# Reading a Binder Interface on DNA-3-Methyladenine Glycosylase I

## The surface under the binder

The target is DNA-3-methyladenine glycosylase I from an unclassified Mesorhizobium, perhaps one domain of it. Enzymes of this family remove damaged bases from DNA. The surface covered here mixes three kinds of chemistry: exposed aromatic residues (Tyr42, Trp51, Tyr173, Trp176), many positive charges (among them Lys23, Lys27, Lys39, Lys129, Lys137 and Arg50), and loops around Ser47–Gly48 and His118–Gly121. Two acids, Asp139 and Asp172, sit towards one end.

Target sequence: MTLEEYLGYRQRVVELDPDAMKKVETKSPPIDATDFALKVSYVILNSGMRWTVAQDIWSRMKPSLIETGEVGDTFGHPGKKKSINQVMTNRTDYFDGFRSVWQIGSDAVIEFCETLPHVGGITKYHLAKNLGVDVAKPDVLLERVAARSGETVQELCSRLSNRSGDSVSKVDYVIWKACQQGWWGA

The binder is a 68-residue minibinder. Its helix 1 supplies most of the contacts, with helix 2, a loop and helix 3 adding the rest.

Starting design: QDDDDFDNEFFEERIKANFKEYYKKKNGKITKDELREFLKLLYGDDDFEDEDDFDDEFFEAWLEYYLR

Folding the sequences together gives this model.
């Protein structure tokens, strides 16, 4: 994908949803160990689950985590409860680890996320983004676009980010939207 | 909260699109074990290790929802 093609797709994205580029802005990093642990806990809860179902459970679980530090009886999945309780119990050590890798860079944060309980090959990117990393999420759609120019998804998105002035997160969204809408490859 | 809702919806729509491509690559025929391996790649091995977490009801509900 050339810069000219990307900018054309960006214009079409803005025409569909004028607020889209604002909504994909890079998030703020967690302010403390509890905030970090809550962001991780939500990603664990949401794993393999519809986001609206996860939000309903989260509305009860989040207060329990804040007040008691534990899942308690707000959710019944044994493996996820164990992992969320582990993250909460050890939140200071995990947050210290996060702050260390944050100083190294984006790839180090992503690899750190994958070491956390119930965080895997795709959810590490979702978690890293929720933790404030400016990252592209590799997937089959973006891999096809990147392969046309002999690039990885990261190389494609970094190149277009540098040339357009858009964040990597914005570039990732625009390219994905162009694929979803069938604009790319037409 | 509105930003979280957008990101969560976007992530889920991205999962749907990737699954539809995987399902198409399998010629509209996917085994329970193949879906299990797909989900492990997305969410990590811990979520889908036990047969109790991944029964026929879960498999059918997944297909029904994510192929719409």
């Amino acid at each position: 994908m050339t810069l000219e093609e990307y900018l054309g797709y960006r214009q079409r994205v803005v025409e569909l949803d004028p607020d889209a580029m604002k909504k994909v802005e890079t998030k703020s990093p967690p302010i403390d160990a509890t905030d970090f642990a809550l962001k991780v806990s939500y990603v664990i809860l949401n794993s393999g689950m519809r986001w609206t179902v996860a939000q309903d459970i989260w509305s009860r679980m989040k207060p329990s985590l804040i007040e008691t530090g534990e899942v308690g009886d707000t959710f019944g999945h044994p493996g996820k409860k164990k992992s969320i309780n582990q993250v909460m119990t050890n939140r200071t050590d995990y947050f210290d680890g996060f702050r260390s890798v944050w100083q190294i860079g984006s790839d180090a944060v992503i690899e750190f996320c994958e070491t956390l309980p119930h965080v895997g090959g795709i959810t590490k990117y979702h978690l890293a983004k929720n933790l404030g990393v400016d990252v592209a999420k590799p997937d089959v759609l973006l891999e096809r676009v990147a392969a046309r120019s002999g690039e990885t998804v990261q190389e494609l998105c970094s190149r277009l980010s540098n040339r357009s002035g858009d964040s990597v997160s914005k570039v990732d969204y625009v390219i994905w939207k162009a694929c979803q809408q069938g604009w790319w490859g037409a | 909260q509105d930003d979280d809702d957008f990101d969560n919806e976007f992530f889920e729509e991205r999962i749907k699109a990737n699954f539809k491509e995987y399902y198409k690559k399998k010629n509209g025929k996917i085994t329970k074990d193949e879906l299990r391996e797909f989900l492990k790649l997305l969410y990590g091995d811990d979520d889908f290790e036990d047969e109790d977490d991944f029964d026929d009801e879960f498999f059918e509900a997944w297909l029904e929802y994510y192929l719409r």

All structures and outcomes here are computed by a prediction model, not measured, and real binding may differ. Each design is compared with the parent, the best design so far, and its mutations are carried forward only if it is the better predicted binder.

## Helix 1 and the target's aromatic residues

Q: Glu9 lies in helix 1 of the binder. What does E9L do?

A: The design is a poorer predicted binder than the parent. Glu9 packs on the target's Trp51, and Leu9 does too. The contacts therefore don't explain the loss, even though a charged side chain has become a greasy one.

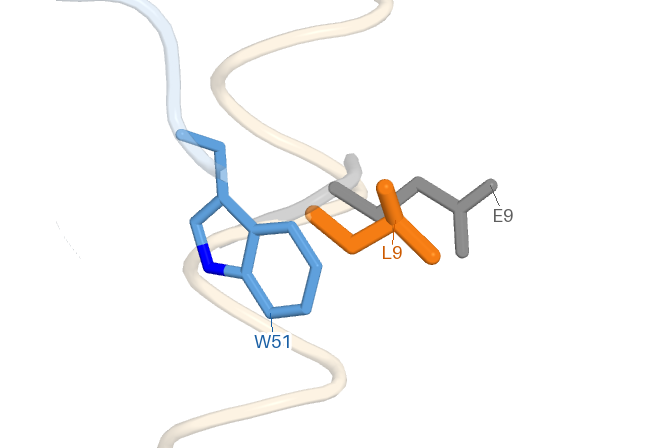
Close-up of E9L, with the old side chain gray, the new one orange and the target's Trp51 blue. Only one of the repeated predictions is pictured each time, with dashes for its possible hydrogen bonds; the description keeps to bonds found in a majority of the models.

Q: F10R and F11L change two neighbours in helix 1. How does the pair fare?

A: The predicted effect is negative. In the parent, Phe10 packs on the target's Tyr173 and Trp176, while Phe11 packs on Ile122, Thr123 and His126. The model can't place either new side chain reliably. Arginine probably makes a poor stand-in for a ring between two aromatic residues, but the two mutations can't be separated.

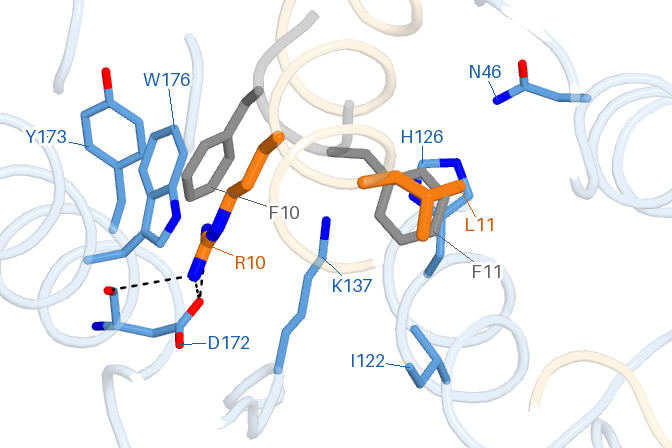
Close-up of F10R and F11L, with target residues including Tyr173, Trp176, Ile122 and His126.

Q: F6L and F10Y again alter the aromatic face of helix 1. Are they helpful together?

A: No, this design is predicted to bind worse. Phe6 packs on the target's Lys23, Val24 and Tyr173, but Leu6 keeps only Lys23. Tyr10 holds on to Tyr173 and Trp176 and gains a hydrogen bond to Asp172. The smaller, non-aromatic leucine may be the costly part, though no design here tests it alone.

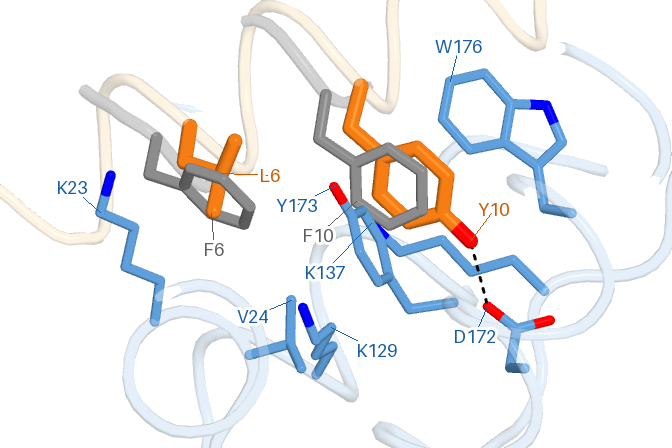
Close-up of F6L and F10Y, with target residues including Lys23, Val24, Asp172, Tyr173 and Trp176.

Q: Arg14 sits further along helix 1. What follows from R14Y?

A: It is predicted to be harmful. Arg14 forms salt bridges with the target's Asp139 and Asp172, hydrogen-bonds to the backbone of Lys137, and packs on Lys137, Asp139 and Trp176. No trustworthy placement emerges for Tyr14. A bulky ring without a positive charge may suit this spot poorly.

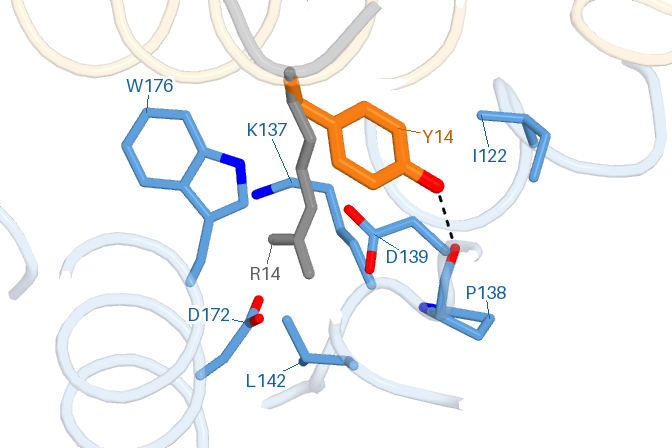
Close-up of R14Y, with target residues including Lys137, Asp139, Asp172 and Trp176.

## Helix 2 beside the Ser47–Gly48 loop

Q: Y43F is in helix 2 and W62Y in helix 3. What is their joint effect?

A: The design is a worse predicted binder. Tyr43 packs on the target's Ser47, Gly48 and Thr123, and Trp62 on Gly48; neither replacement is placed with confidence. Phenylalanine lacks tyrosine's hydroxyl, and tyrosine is smaller than tryptophan, so either change might contribute.

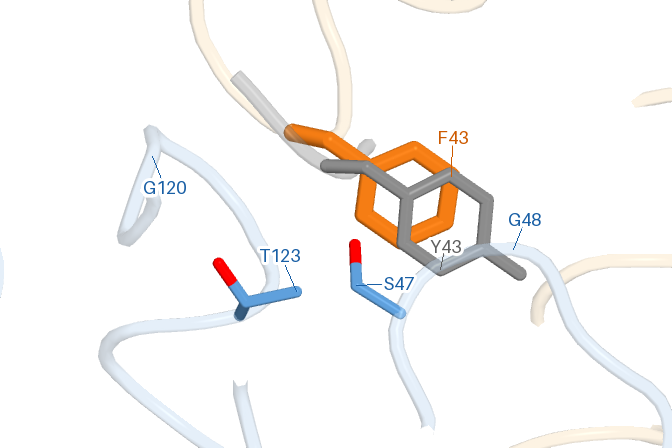
Close-up of Y43F, with the target's Ser47, Gly48, Gly120 and Thr123.

Q: E12K in helix 1 is combined with Y43N in helix 2. Does the parent survive the comparison?

A: It does, easily: the new design is predicted to bind far worse. Glu12 packs on the target's Trp51 and hydrogen-bonds to its backbone, while Tyr43 packs on Ser47, Gly48 and Thr123. The model gives no dependable position for Lys12 or Asn43. One mutation reverses a charge and the other removes a ring, and their shares of the damage are unknown.

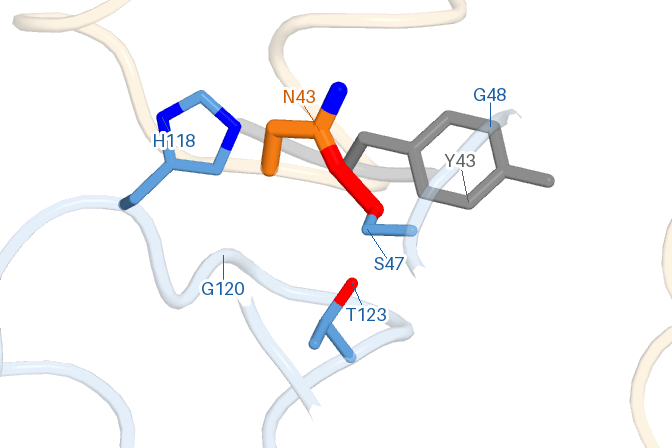
Close-up of Y43N, with target residues including Ser47, Gly48, His118 and Thr123.

## The lysines near the start of helix 1

Q: D7E keeps the negative charge but lengthens the side chain. Does that matter?

A: Yes, this is a better predicted binder, and Glu7 joins the parent. Asp7 packs on the target's Lys27 and forms a salt bridge with it. Glu7 still packs on Lys27, adds packing on Lys129, and makes its salt bridges with Lys129 and Lys137 instead. Elsewhere, the binder's Asn8 gains a hydrogen bond to His126, and Trp62 loses Gly48. The likely benefit is reach: the same charge on a longer arm meets more lysines.

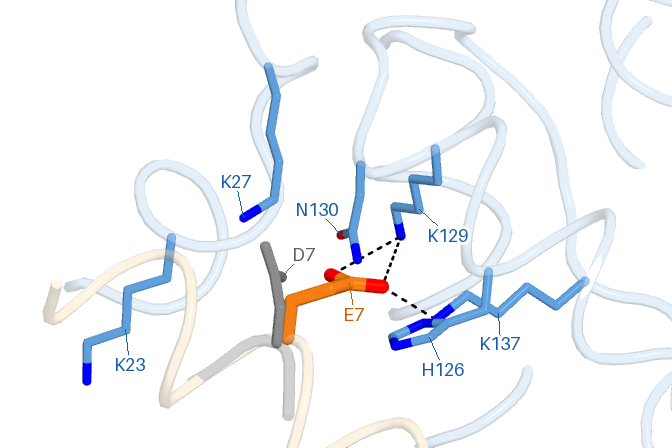
Close-up of D7E, with target residues including Lys27, His126, Lys129 and Lys137.

Q: N8Q is another one-step lengthening, next door. Is it helpful too?

A: The predicted effect is close to neutral, so Asn8 stays. Both residues hydrogen-bond to the target's His126 and pack on Trp51. Gln8 gives up its contacts with Tyr42 and packs on Asn46. Nearby, the binder's Asp4 gains Tyr42 and a salt bridge with Lys39, while Leu42 loses a backbone hydrogen bond with Ile122. Gains and losses may roughly cancel.

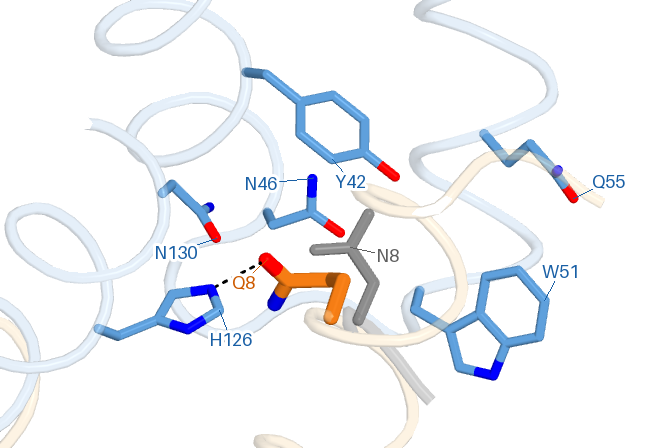
Close-up of N8Q, with target residues including Tyr42, Asn46, Trp51 and His126.

Q: E7P and Y43A touch helix 1 and helix 2 at once. With what result?

A: The predicted effect is negative, and the binder shifts on the target. Glu7's salt bridges with Lys129 and Lys137 vanish, and Pro7 packs on Lys23 and Val24. Ala43 leaves Ser47, Gly48 and Thr123 for His118, with backbone pairing to Val119. Asp5 gains a salt bridge with Lys39, but Asp4 loses one with Lys27. Proline has no charge to offer the lysines, which may be part of the cost.

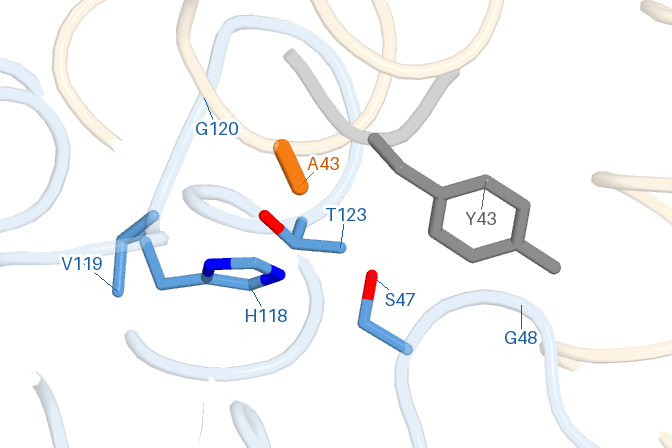
Close-up of Y43A, with target residues including Ser47, Gly48, His118, Val119 and Thr123.

## Towards the end of helix 1

Q: E13K and N18E both alter charge in helix 1. Are they harmful?

A: Together they are predicted to be harmless, neither better nor worse than the parent. Lys13 packs on the target's Trp176 just as Glu13 does. Glu18 keeps its packing on Asp139 and Val140 and its hydrogen bond to the backbone of Val140, but loses the one to Asp139, whose charge is like its own. Among other shifts, Asp4 gains a salt bridge with Lys39 and Glu7 loses one with Lys129. The changes may balance.

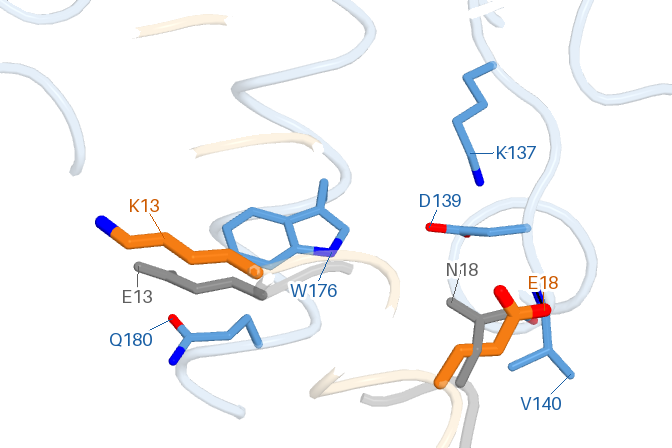
Close-up of E13K and N18E, with target residues including Asp139, Val140 and Trp176.

Q: R14S shortens a helix 1 side chain while L41F enlarges one in helix 2. Which way does the balance tip?

A: Neither way; the design is predicted to bind about as well as the parent. Ser14 keeps only a hydrogen bond to the target's Asp139, losing the salt bridges and the contacts with Lys137 and Trp176. Leu41 has only marginal contact with the target, whereas Phe41 packs on Ile122 and pairs through its backbone with Gly121. The new contacts may offset the lost ones, so the pair doesn't show that Arg14 is dispensable.

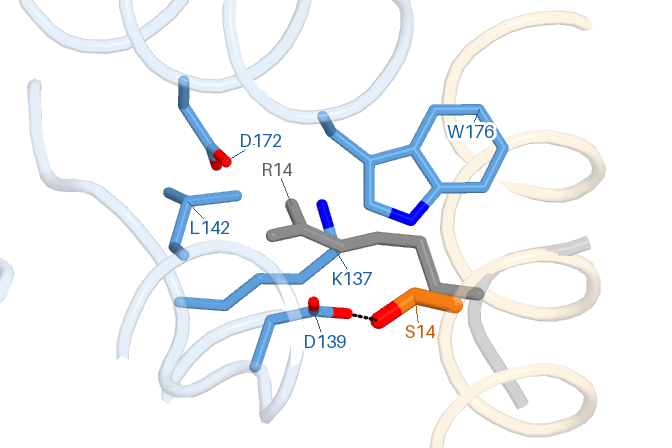
Close-up of R14S, with target residues including Lys137, Asp139, Asp172 and Trp176.

## Lys23, Lys27 and Trp176

Q: D4H and F6Y fall near the start of helix 1. What do they do together?

A: They make a far poorer predicted binder. Asp4 has a salt bridge with the target's Lys27, but His4 finds no lasting partner. Tyr6 keeps Lys23 and loses Val24 and Tyr173. Glu7 also loses its salt bridge with Lys129, and Phe10 its packing on Trp176. Giving up a negative charge beside a lysine plausibly hurts, as may adding a polar group to the ring at position 6.

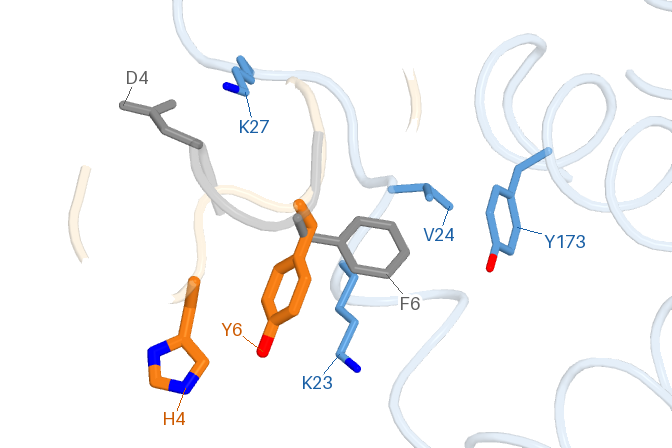
Close-up of D4H and F6Y, with the target's Lys23, Val24, Lys27 and Tyr173.

Q: E13D shortens an acid in helix 1. Is the loss of length felt?

A: Hardly: the predicted effect is neutral. Both side chains pack on the target's Trp176, and the charge is unchanged, which fits the result.

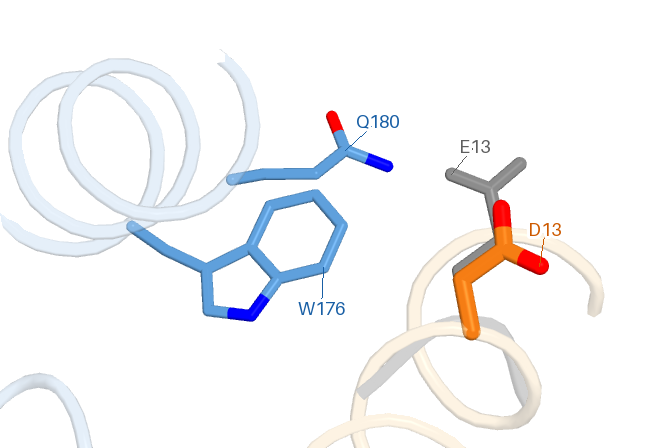
Close-up of E13D, with the target's Trp176 and Gln180.

Q: D3K and D4E change two neighbouring acids. Is the design improved?

A: No, it is predicted to bind worse. Asp3 makes only marginal contact with the target's Lys27; Lys3 packs on Lys23 and Lys27 and forms a salt bridge with Glu25. Glu4 trades a salt bridge with Lys27 for one with Lys39. A positive charge among lysines may outweigh the link to Glu25.

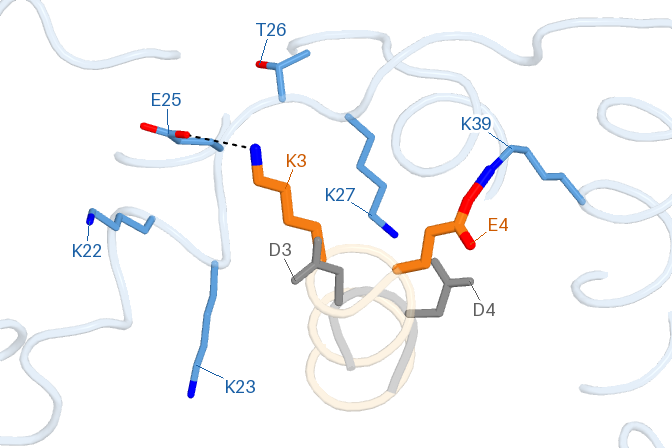
Close-up of D3K and D4E, with target residues including Lys23, Glu25, Lys27 and Lys39.

## Arg50, Trp51 and Ile122

Q: Y65D puts an acid in helix 3. Does it suit the target?

A: The prediction says it is harmful. Tyr65 packs on the target's Arg50; Asp65 does so too and adds a salt bridge. On contacts alone this looks favorable, so they leave the result unexplained.

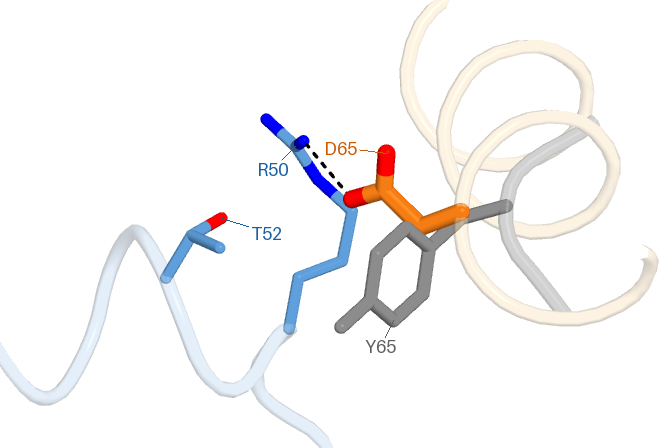
Close-up of Y65D, with the target's Arg50 and Thr52.

Q: N8Q returns, now with L42I in helix 2. What changes?

A: This is a far better predicted binder, and both mutations join the parent. Gln8 makes the same contacts as before. Ile42 keeps Leu42's packing on the target's Ile122 and its backbone pairing with Ile122 and Thr123, adding one backbone hydrogen bond to Thr123. Since N8Q alone is neutral, the gain seems to need L42I, alone or together with Gln8. So small a change in contacts doesn't account for its size.

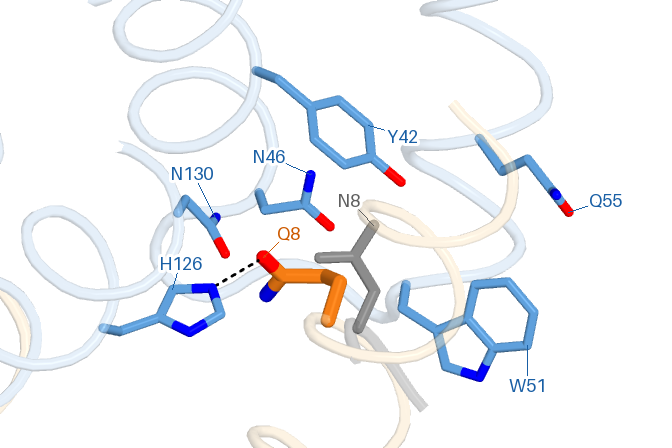
Close-up of N8Q, with target residues including Tyr42, Asn46, Trp51 and His126.

Q: E9S and E12K remove two acids from helix 1. How does the design compare?

A: It is predicted to bind far worse. Ser9 still packs on the target's Trp51. Lys12 also packs there, and on Asn46, but swaps its hydrogen bond to the backbone of Trp51 for others to the backbones of Asn46 and Met49. Reversing the charge at position 12 may be the larger fault, though the pair doesn't prove it.

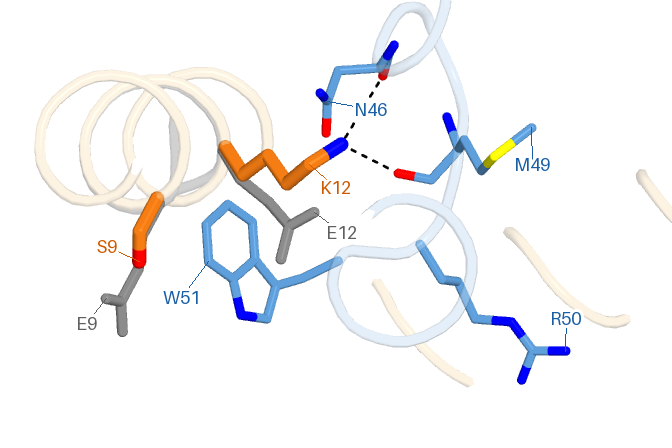
Close-up of E9S and E12K, with the target's Asn46, Met49, Arg50 and Trp51.

## Lys23 and Tyr173

Q: F6R stands alone in helix 1. What does it show?

A: The predicted effect is strongly negative. Phe6 packs on the target's Ala20, Lys23, Val24 and Tyr173, and Arg6 settles on none of them. Asp5 also loses its contacts with Trp51 and Gln55. A positive charge beside Lys23 is a likely problem.

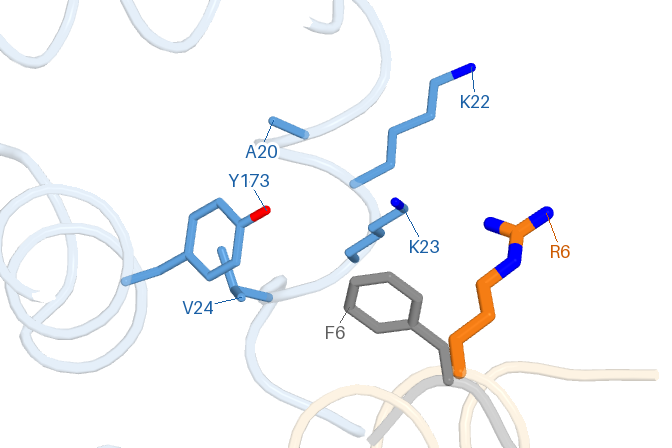
Close-up of F6R, with target residues including Ala20, Lys23, Val24 and Tyr173.

## The complex as a whole

The overall best design carries D7E, N8Q and L42I, and is a far better predicted binder than the starting design.

Final design: QDDDDFEQEFFEERIKANFKEYYKKKNGKITKDELREFLKLIYGDDDFEDEDDFDDEFFEAWLEYYLR

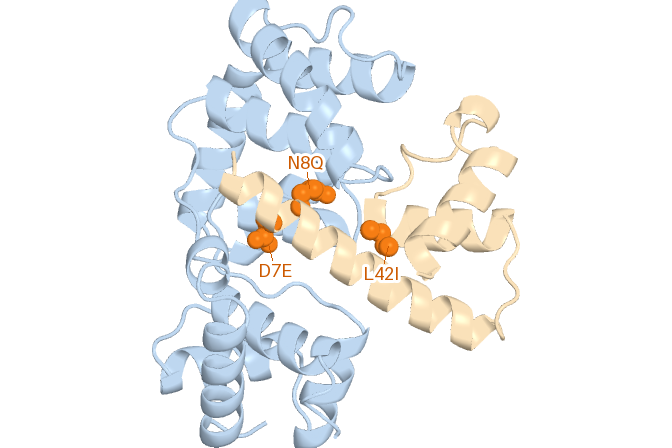
The whole final complex, target pale blue and binder pale orange, with the side chains that differ from the start as orange spheres.

## What this target wants from a binder

The predictions favor an aromatic, uncharged side chain at position 6, against Val24 and Tyr173: arginine alone is far worse, and leucine and tyrosine fail in company. Phe10 and Phe11 look worth keeping, on weaker evidence from paired mutations.

Facing the lysines, acids are favored. Glu7 is the clearest case, and Asp4 seems useful. Position 8 accepts either Asn or Gln. Isoleucine is favored at 42, next to Ile122 and Thr123, for reasons the contacts don't reveal.

Keep Tyr43 by the Ser47–Gly48 loop, since every replacement comes with a worse design, though never alone. Glu9 and Tyr65 are also best kept. Arg14 suits Asp139 and Asp172; tyrosine is harmful there, while serine passes only alongside L41F. Position 13 is tolerant.

Above all, avoid placing positive charge at position 6, and probably at 12, where lysine appears only in far poorer designs.